Biochemist: What is the starting design, and how does it sit on this phosphopantetheine-binding protein from Alphaproteobacteria?

Target: MTELEIELRALIIEVLNLEDLTEDEIGVEDDLFSDDGIALDSIDALELGVAVQKKYGVKLEPKDEKLQKYFQNIRLLAELIEMRR

Starting nanobody: EVQLVESGGGVVQPGGSLRLSCAASGFTSDPVFIYWYRQAAGIERELIASIFLNFLIIYVDSVKGRFTISRDNSENTMYLQMNSLRAEDTGLYYCAAYEYEDDEEGDLERYWGQGTLVTVSS

Modelled complex:
């Protein structure tokens, strides 16, 4: 895991108040939004967007067709941040 | 000035269909995130349909399979296609627009429309 991936994992737990999860229970390739993964909902998605833009200065535009790939898991989100920060 | 204008509400019979529109204008960021809510009498406004980044589409269980959210990117307009309407779908339907701010406080700004009334009755 990279330092950025570690930071994102911690950010997700803290910002989304996932009290029942520890950092060891979240893999960087776990799907963020599927029922088989972390199962975040659509409001969680907005709050995650706030945190990412606020901490890393990355702008999220709903019309950007490439963004959906990068919101699948922590590893891909970290790739987006590295490219656009 | 930011504006959200819902339209398309009306009176329909059970089993009928309506298509709601939410037109957003005046936002400094374009496009913004638009989610649909509804409010029945005596009940809190509830999120019923959402689309995030064109891939994460979530519906509340009571409307799954009957309602479809969609977006017209060229006009910054969000649609809610409502099929197989039931009496319990009666209520005011609101869109909410969410805009991210650039400042260090970084708050998610939420804007409401005035609502469009949907009445499902025999």
């Amino acid at each position: 895991m990279t330092e950025l991936e570690i930071e994102l994992r911690a950010l997700i737990i803290e910002v989304l108040n996932l009290e029942d999860l520890t950092e060891d229970e979240i893999g960087v390739e776990d799907d963020l939004f599927s029922d088989d993964g972390i199962a975040l909902d659509s409001i969680d998605a907005l709050e995650l967007g706030v945190a990412v833009q606020k901490k890393y200065g990355v702008k999220l535009e709903p019309k950007d067709e490439k963004l959906q790939k990068y919101f699948q898991n922590i590893r891909l989100l970290a790739e987006l941040i590295e490219m656009r920060r | 000035e930011v504006q959200l204008v819902e339209s398309g509400g009306g009176v329909v019979q059970p089993g009928g269909s309506l298509r709601l529109s939410c037109a957003a204008s005046g936002f400094t960021s374009d496009p913004v995130f638009i989610y649909w809510y509804r409010q029945a009498a005596g009940i809190e406004r509830e999120l019923i349909a959402s689309i995030f980044l064109n891939f994460l589409i979530i519906y509340v269980d009571s409307v799954k399979g009957r309602f479809t959210i969609s977006r017209d990117n060229s006009e910054n307009t969000m649609y809610l296609q409502m099929n197989s309407l039931r009496a319990e779908d009666t209520g005011l339907y609101y869109c909410a627009a969410y805009e991210y701010e650039d400042d260090e406080e970084g708050d998610l700004e939420r804007y409401w429309g005035q609502g469009t009334l949907v009445t499902v009755s025999s």

Structural biologist: CDR1 and CDR2 cover target S42, L46, P62 and F71, while CDR3 follows the helix from target L46 to K54. Numbering is sequential along each chain. Structures and outcomes alike are computed, so experiments might disagree.

Biochemist: Binder V32 grazes target P62, and binder L53 rests against target P62, L67 and F71. How would V32M/L53K fare?

Structural biologist: Likely far worse than the parent, our best design so far. No reliable pose emerges. Burying lysine's charge may be costly, though either mutation could be responsible.

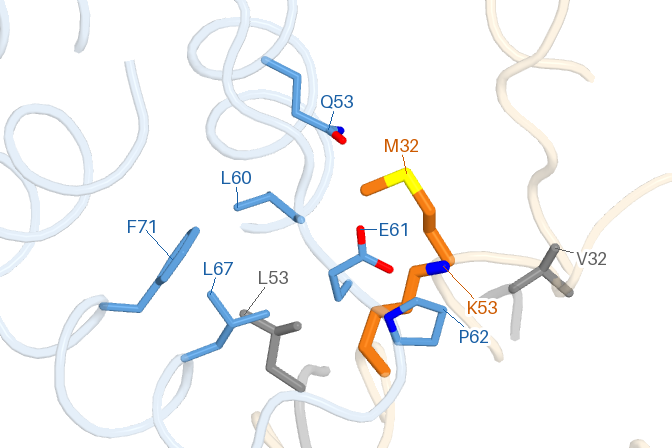
V32M/L53K near target P62, L67 and F71, with old side chains gray, new ones orange and target residues blue. Each close-up shows one of several predicted models, with close polar atoms joined by dashes; the text follows the consensus of the predictions, so the two can differ.

Biochemist: Binder Y35 hydrogen-bonds to the target's S42 backbone and touches its I43 and L46; binder L56 meets target F33. Is Y35L/L56F a stronger binder?

Structural biologist: No, it is predicted to be weaker. The new phenylalanine also reaches target A45 and F71, but binder L35 has no stable contact, a loss that probably outweighs the gain.

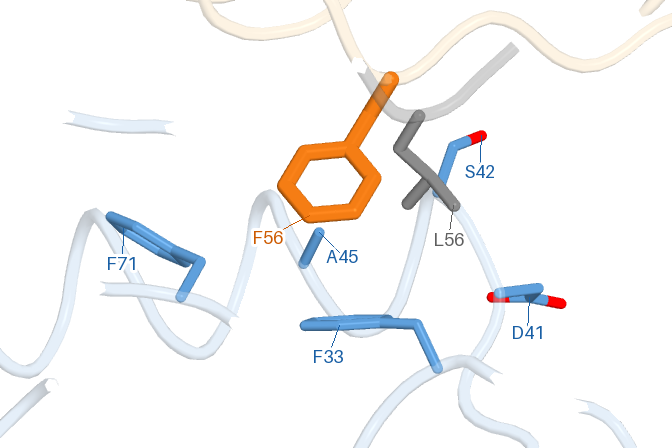
L56F beside target F33, A45 and F71.

Biochemist: Binder S29 has no steady partner, F52 touches target A45, L46 and F71, and binder F55 touches target Q68 and F71. S29F/F52V/F55M: good idea or bad?

Structural biologist: Bad; predicted binding drops. Binder F29 reaches target K59, but the valine only skims the surface and the methionine keeps just target Q68. Removing both rings from target F71 may be the cost.

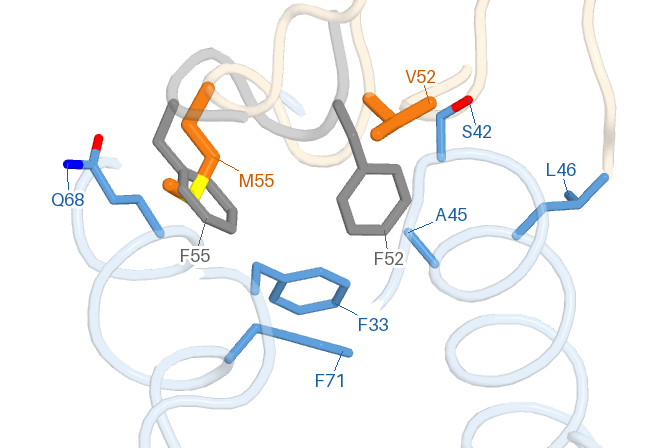
F52V/F55M near target A45, Q68 and F71.

Biochemist: Binder L53 and F55 share target F71, and binder Y98 leans on target L46. If built, would L53T/F55V/Y98R beat the parent?

Structural biologist: Probably not; it would fall far short. The mutant has no dependable placement, perhaps because it shrinks hydrophobic side chains while bringing charge toward a nonpolar patch.

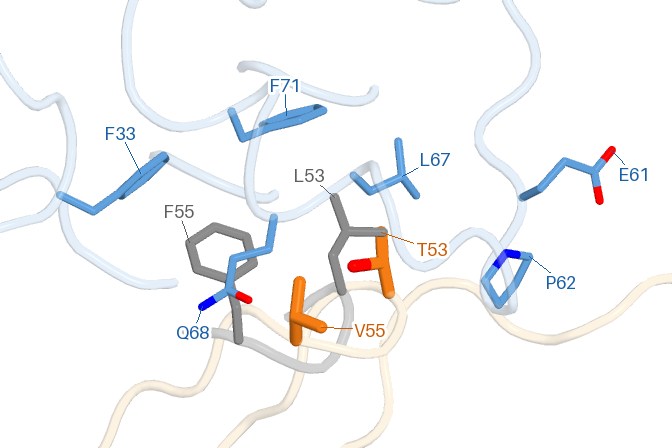
L53T/F55V near target P62, L67 and F71.

Biochemist: Binder I58 lies against target D41 and S42, and binder G106 brushes target V50 and K54. Predict the consequence of I58N/G106T.

Structural biologist: Probably stronger engagement, so this becomes the parent. The asparagine keeps target D41 and hydrogen-bonds to target S42's backbone and side chain, while the threonine meets target Q53 and K54. Both plausibly suit these polar sites, but neither is isolated.

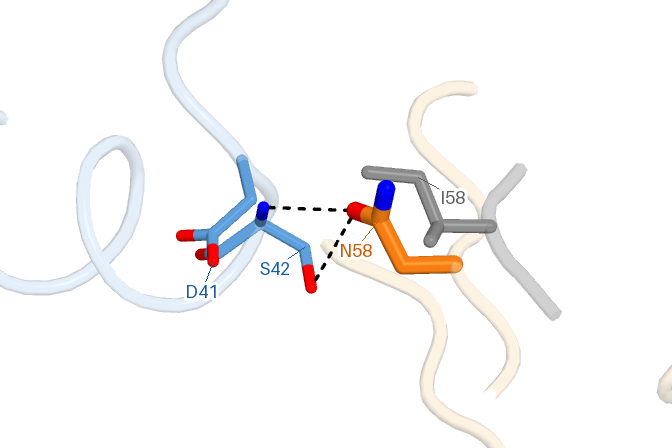
I58N beside target D41 and S42.

Biochemist: Binder N58 holds target S42, and binder E105 now lacks a stable contact. Binder Y100 hydrogen-bonds to the target's L46 and V50 backbone and lies over its G49, Q53 and L60. How would N58D/Y100R/E105D compare?

Structural biologist: Likely far worse. Binder D58 keeps the hydrogen bonds and D105 gains one to target K54, but the arginine hardly reaches the helix. Losing the tyrosine's fit seems the main cost.

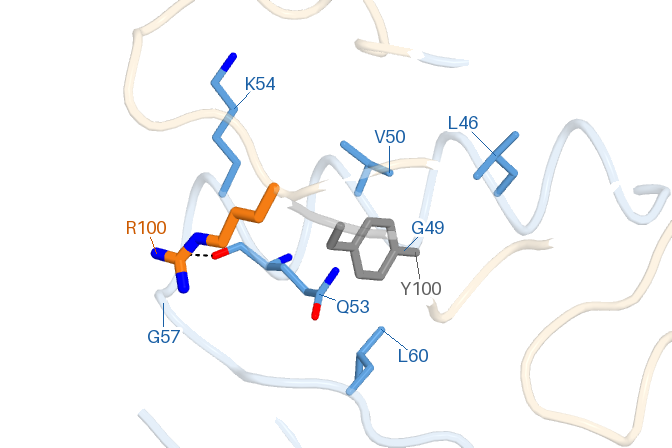
Y100R near target L46, V50 and Q53.

Biochemist: Binder F55 now touches target L67, Q68 and F71, while binder E104 has no lasting contact. Does F55W/E104D bind more strongly?

Structural biologist: No, modelled binding is weaker. Tryptophan keeps target Q68 and F71 but loses L67, and the aspartate stays unengaged. The larger ring may fit less well, though E104D could contribute.

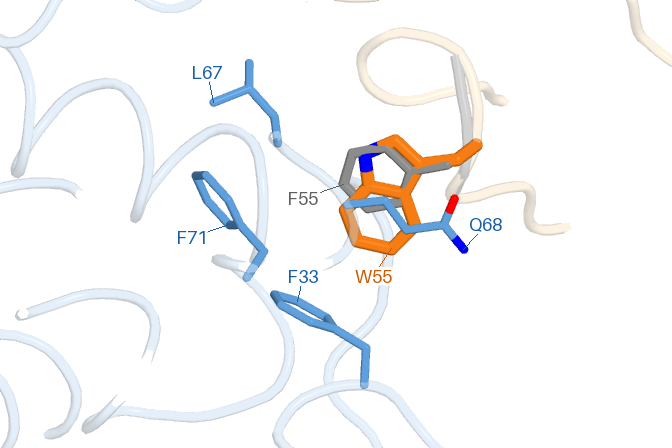
F55W beside target L67, Q68 and F71.

Biochemist: With binder Y100 on the helix and E104 free, is Y100R/E104D a good idea?

Structural biologist: A bad one; predicted affinity falls sharply. Arginine touches only target Q53, apparently a poor substitute for the ring's packing and the hydrogen bonds.

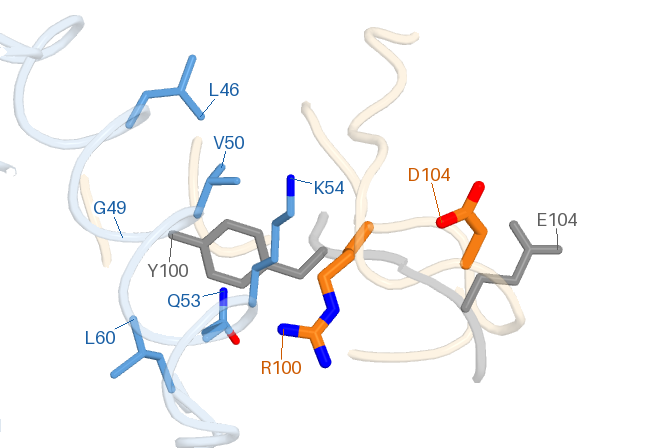
Y100R/E104D with target V50, Q53 and K54.

Biochemist: Would Y100R/E105S, replacing that same helix-bound tyrosine and an unengaged glutamate, beat the parent?

Structural biologist: Probably not, by a wide margin. Arginine forms a salt bridge with target E61, and serine finds no steady partner. Y100R is common to three large setbacks, suggesting the tyrosine matters more than a new charge pair.

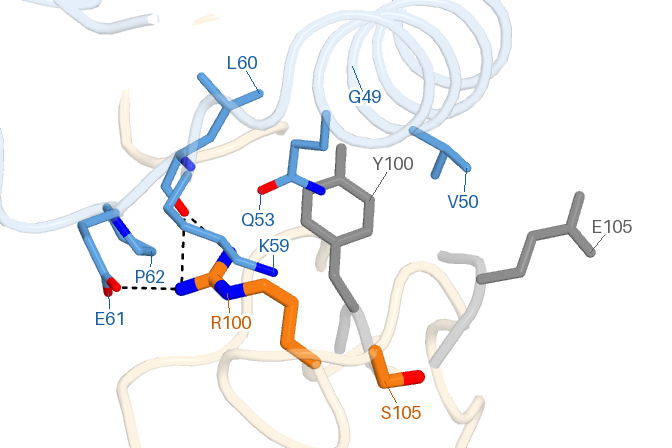
Y100R/E105S with target V50, Q53 and E61.

Biochemist: Binder L56 sits against target F33 and S42. What do you predict for L56N?

Structural biologist: Probably much weaker engagement. Asparagine only grazes target F33, S42 and A45. A polar amide presumably cannot replace leucine's hydrophobic contact with the aromatic ring.

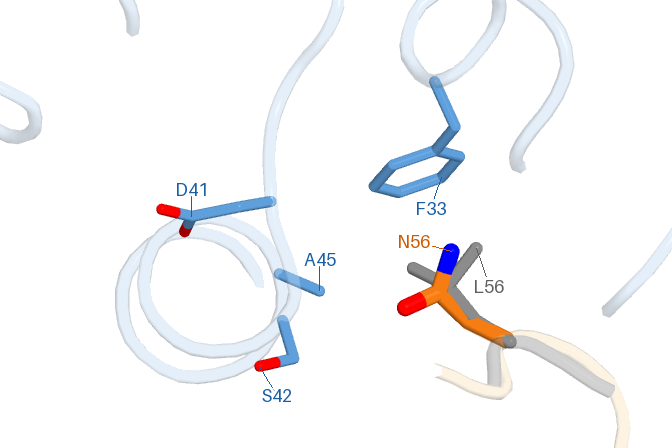
L56N near target F33, S42 and A45.

Biochemist: Binder N58 engages target D41 and S42, and binder T106 meets target Q53 and K54. How would N58Y/T106D fare?

Structural biologist: Likely worse. Tyrosine touches target S42 without hydrogen bonding, binder S50 loses its bond there too, and aspartate scarcely reaches target K54. The ring may be too bulky for that polar site.

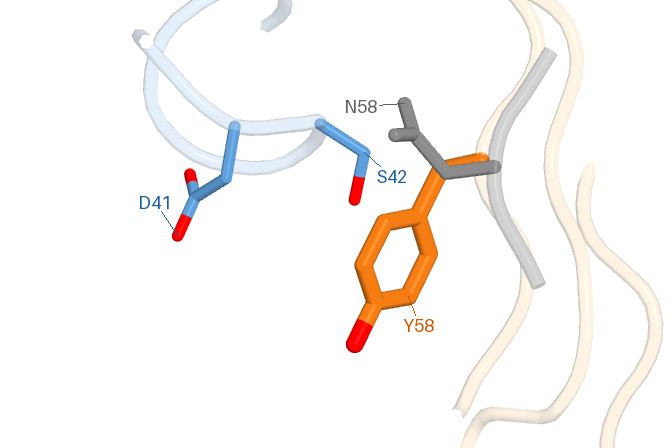
N58Y beside target D41 and S42.

Biochemist: Binder V32 touches target P62, binder F33 covers target S42 and L46, and binder Y98 also meets that leucine. Is V32L/F33L/Y98T stronger?

Structural biologist: Yes, it is predicted to be stronger and becomes the parent. Binder L32 reaches target L46 and L60, binder L33 adds target I43, and the threonine keeps target L46. The leucines may fit this nonpolar surface more closely, but the credit belongs to the set.

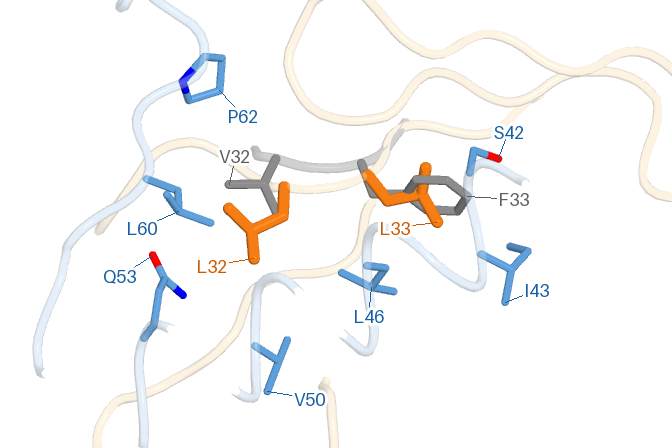
V32L/F33L near target I43, L46 and L60.

Biochemist: Binder L56 still touches target F33 and S42. L56N on this parent: good idea or bad?

Structural biologist: Bad; expected binding drops. Asparagine keeps target F33 and even hydrogen-bonds to target S42. Those bonds may not repay the cost of stripping water from the amide.

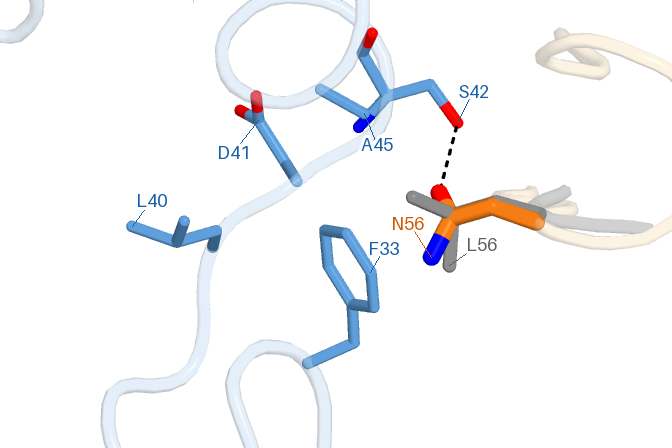
L56N near target F33, D41 and S42.

Biochemist: Binder F55 still rests on target L67, Q68 and F71. Would F55W alone beat the parent?

Structural biologist: Probably not; they would be even, so phenylalanine stays. Tryptophan again contacts only target Q68 and F71, and its bulk seems to add nothing. The earlier drop might reflect E104D or the different parent.

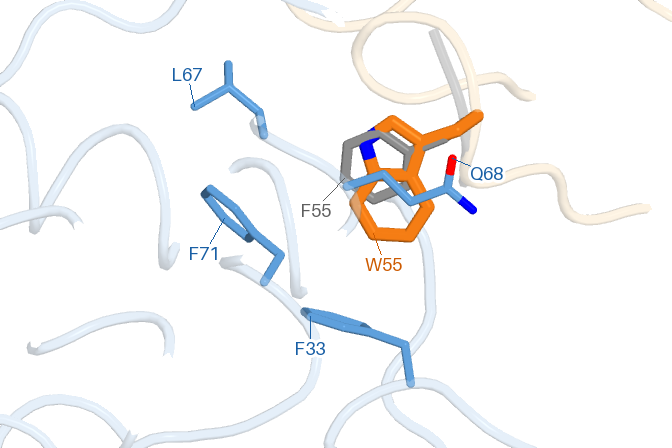
F55W with target L67, Q68 and F71.

Biochemist: Binder L108 contacts target L46 and V50. Predict the effect of L108V.

Structural biologist: Probably stronger engagement, and the mutation is carried forward. Valine keeps only target V50, but binder D107 gains a salt bridge with target K54. The shorter side chain may let the loop settle differently.

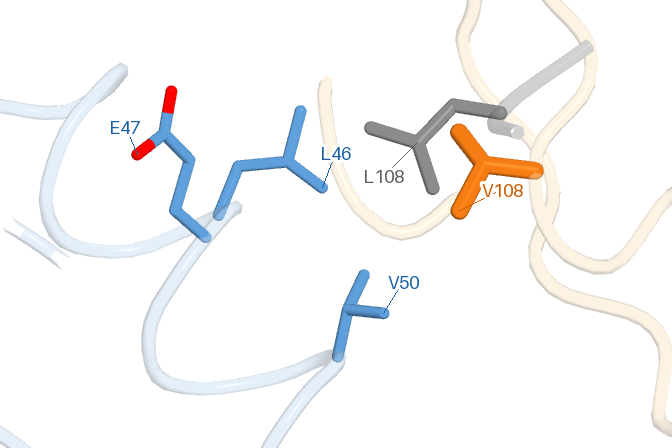
L108V beside target L46, E47 and V50.

Biochemist: Binder S29 now hydrogen-bonds to target K59, and binder N54 to the backbone of target P62. How would S29F/N54D fare?

Structural biologist: Likely far worse. Phenylalanine rests on target K59 and aspartate brushes target P62, but both hydrogen bonds vanish, as does binder D107's salt bridge. Aspartate's side chain cannot donate to a backbone carbonyl, which may explain part of it.

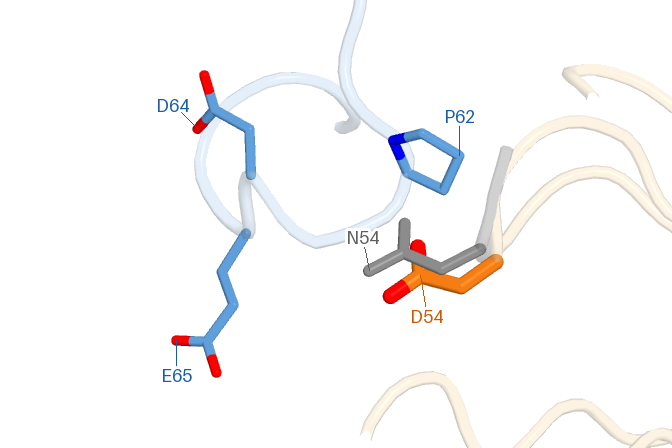
N54D near target P62, D64 and E65.

Biochemist: Which design is best overall?

Structural biologist: The one carrying V32L/F33L/I58N/Y98T/G106T/L108V, predicted to bind far better than the start, with a confidently modelled interface.

Final sequence: EVQLVESGGGVVQPGGSLRLSCAASGFTSDPLLIYWYRQAAGIERELIASIFLNFLINYVDSVKGRFTISRDNSENTMYLQMNSLRAEDTGLYYCAATEYEDDEETDVERYWGQGTLVTVSS

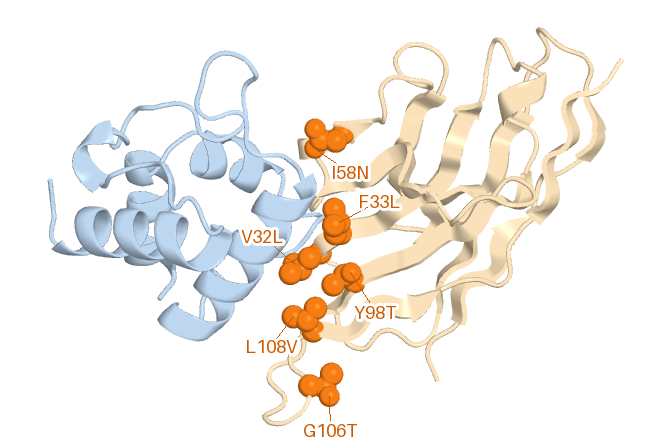
The final complex, with the target pale blue, the binder pale orange and side chains that differ from the start as orange spheres.

Biochemist: So what does this target want from a binder?

Structural biologist: The predictions favor a hydrophobic core: binder leucines at 32 and 33 over target I43, L46 and L60, binder F52, L53 and F55 around target L67 and F71, and binder L56 against target F33. Along the helix bearing target V50, they favor binder tyrosine at 100 and a compact valine at 108.

Around that core, they favor matched polar partners: binder S50 and N58 with target S42, binder N54 with target P62's backbone, binder S29 with target K59, and binder D107 with target K54. They argue against asparagine at binder position 56 and, from combined mutations only, against arginine at 100, polar residues at 53, removing the rings at 52 and 55, a bulky ring at 58 and aspartate at 54.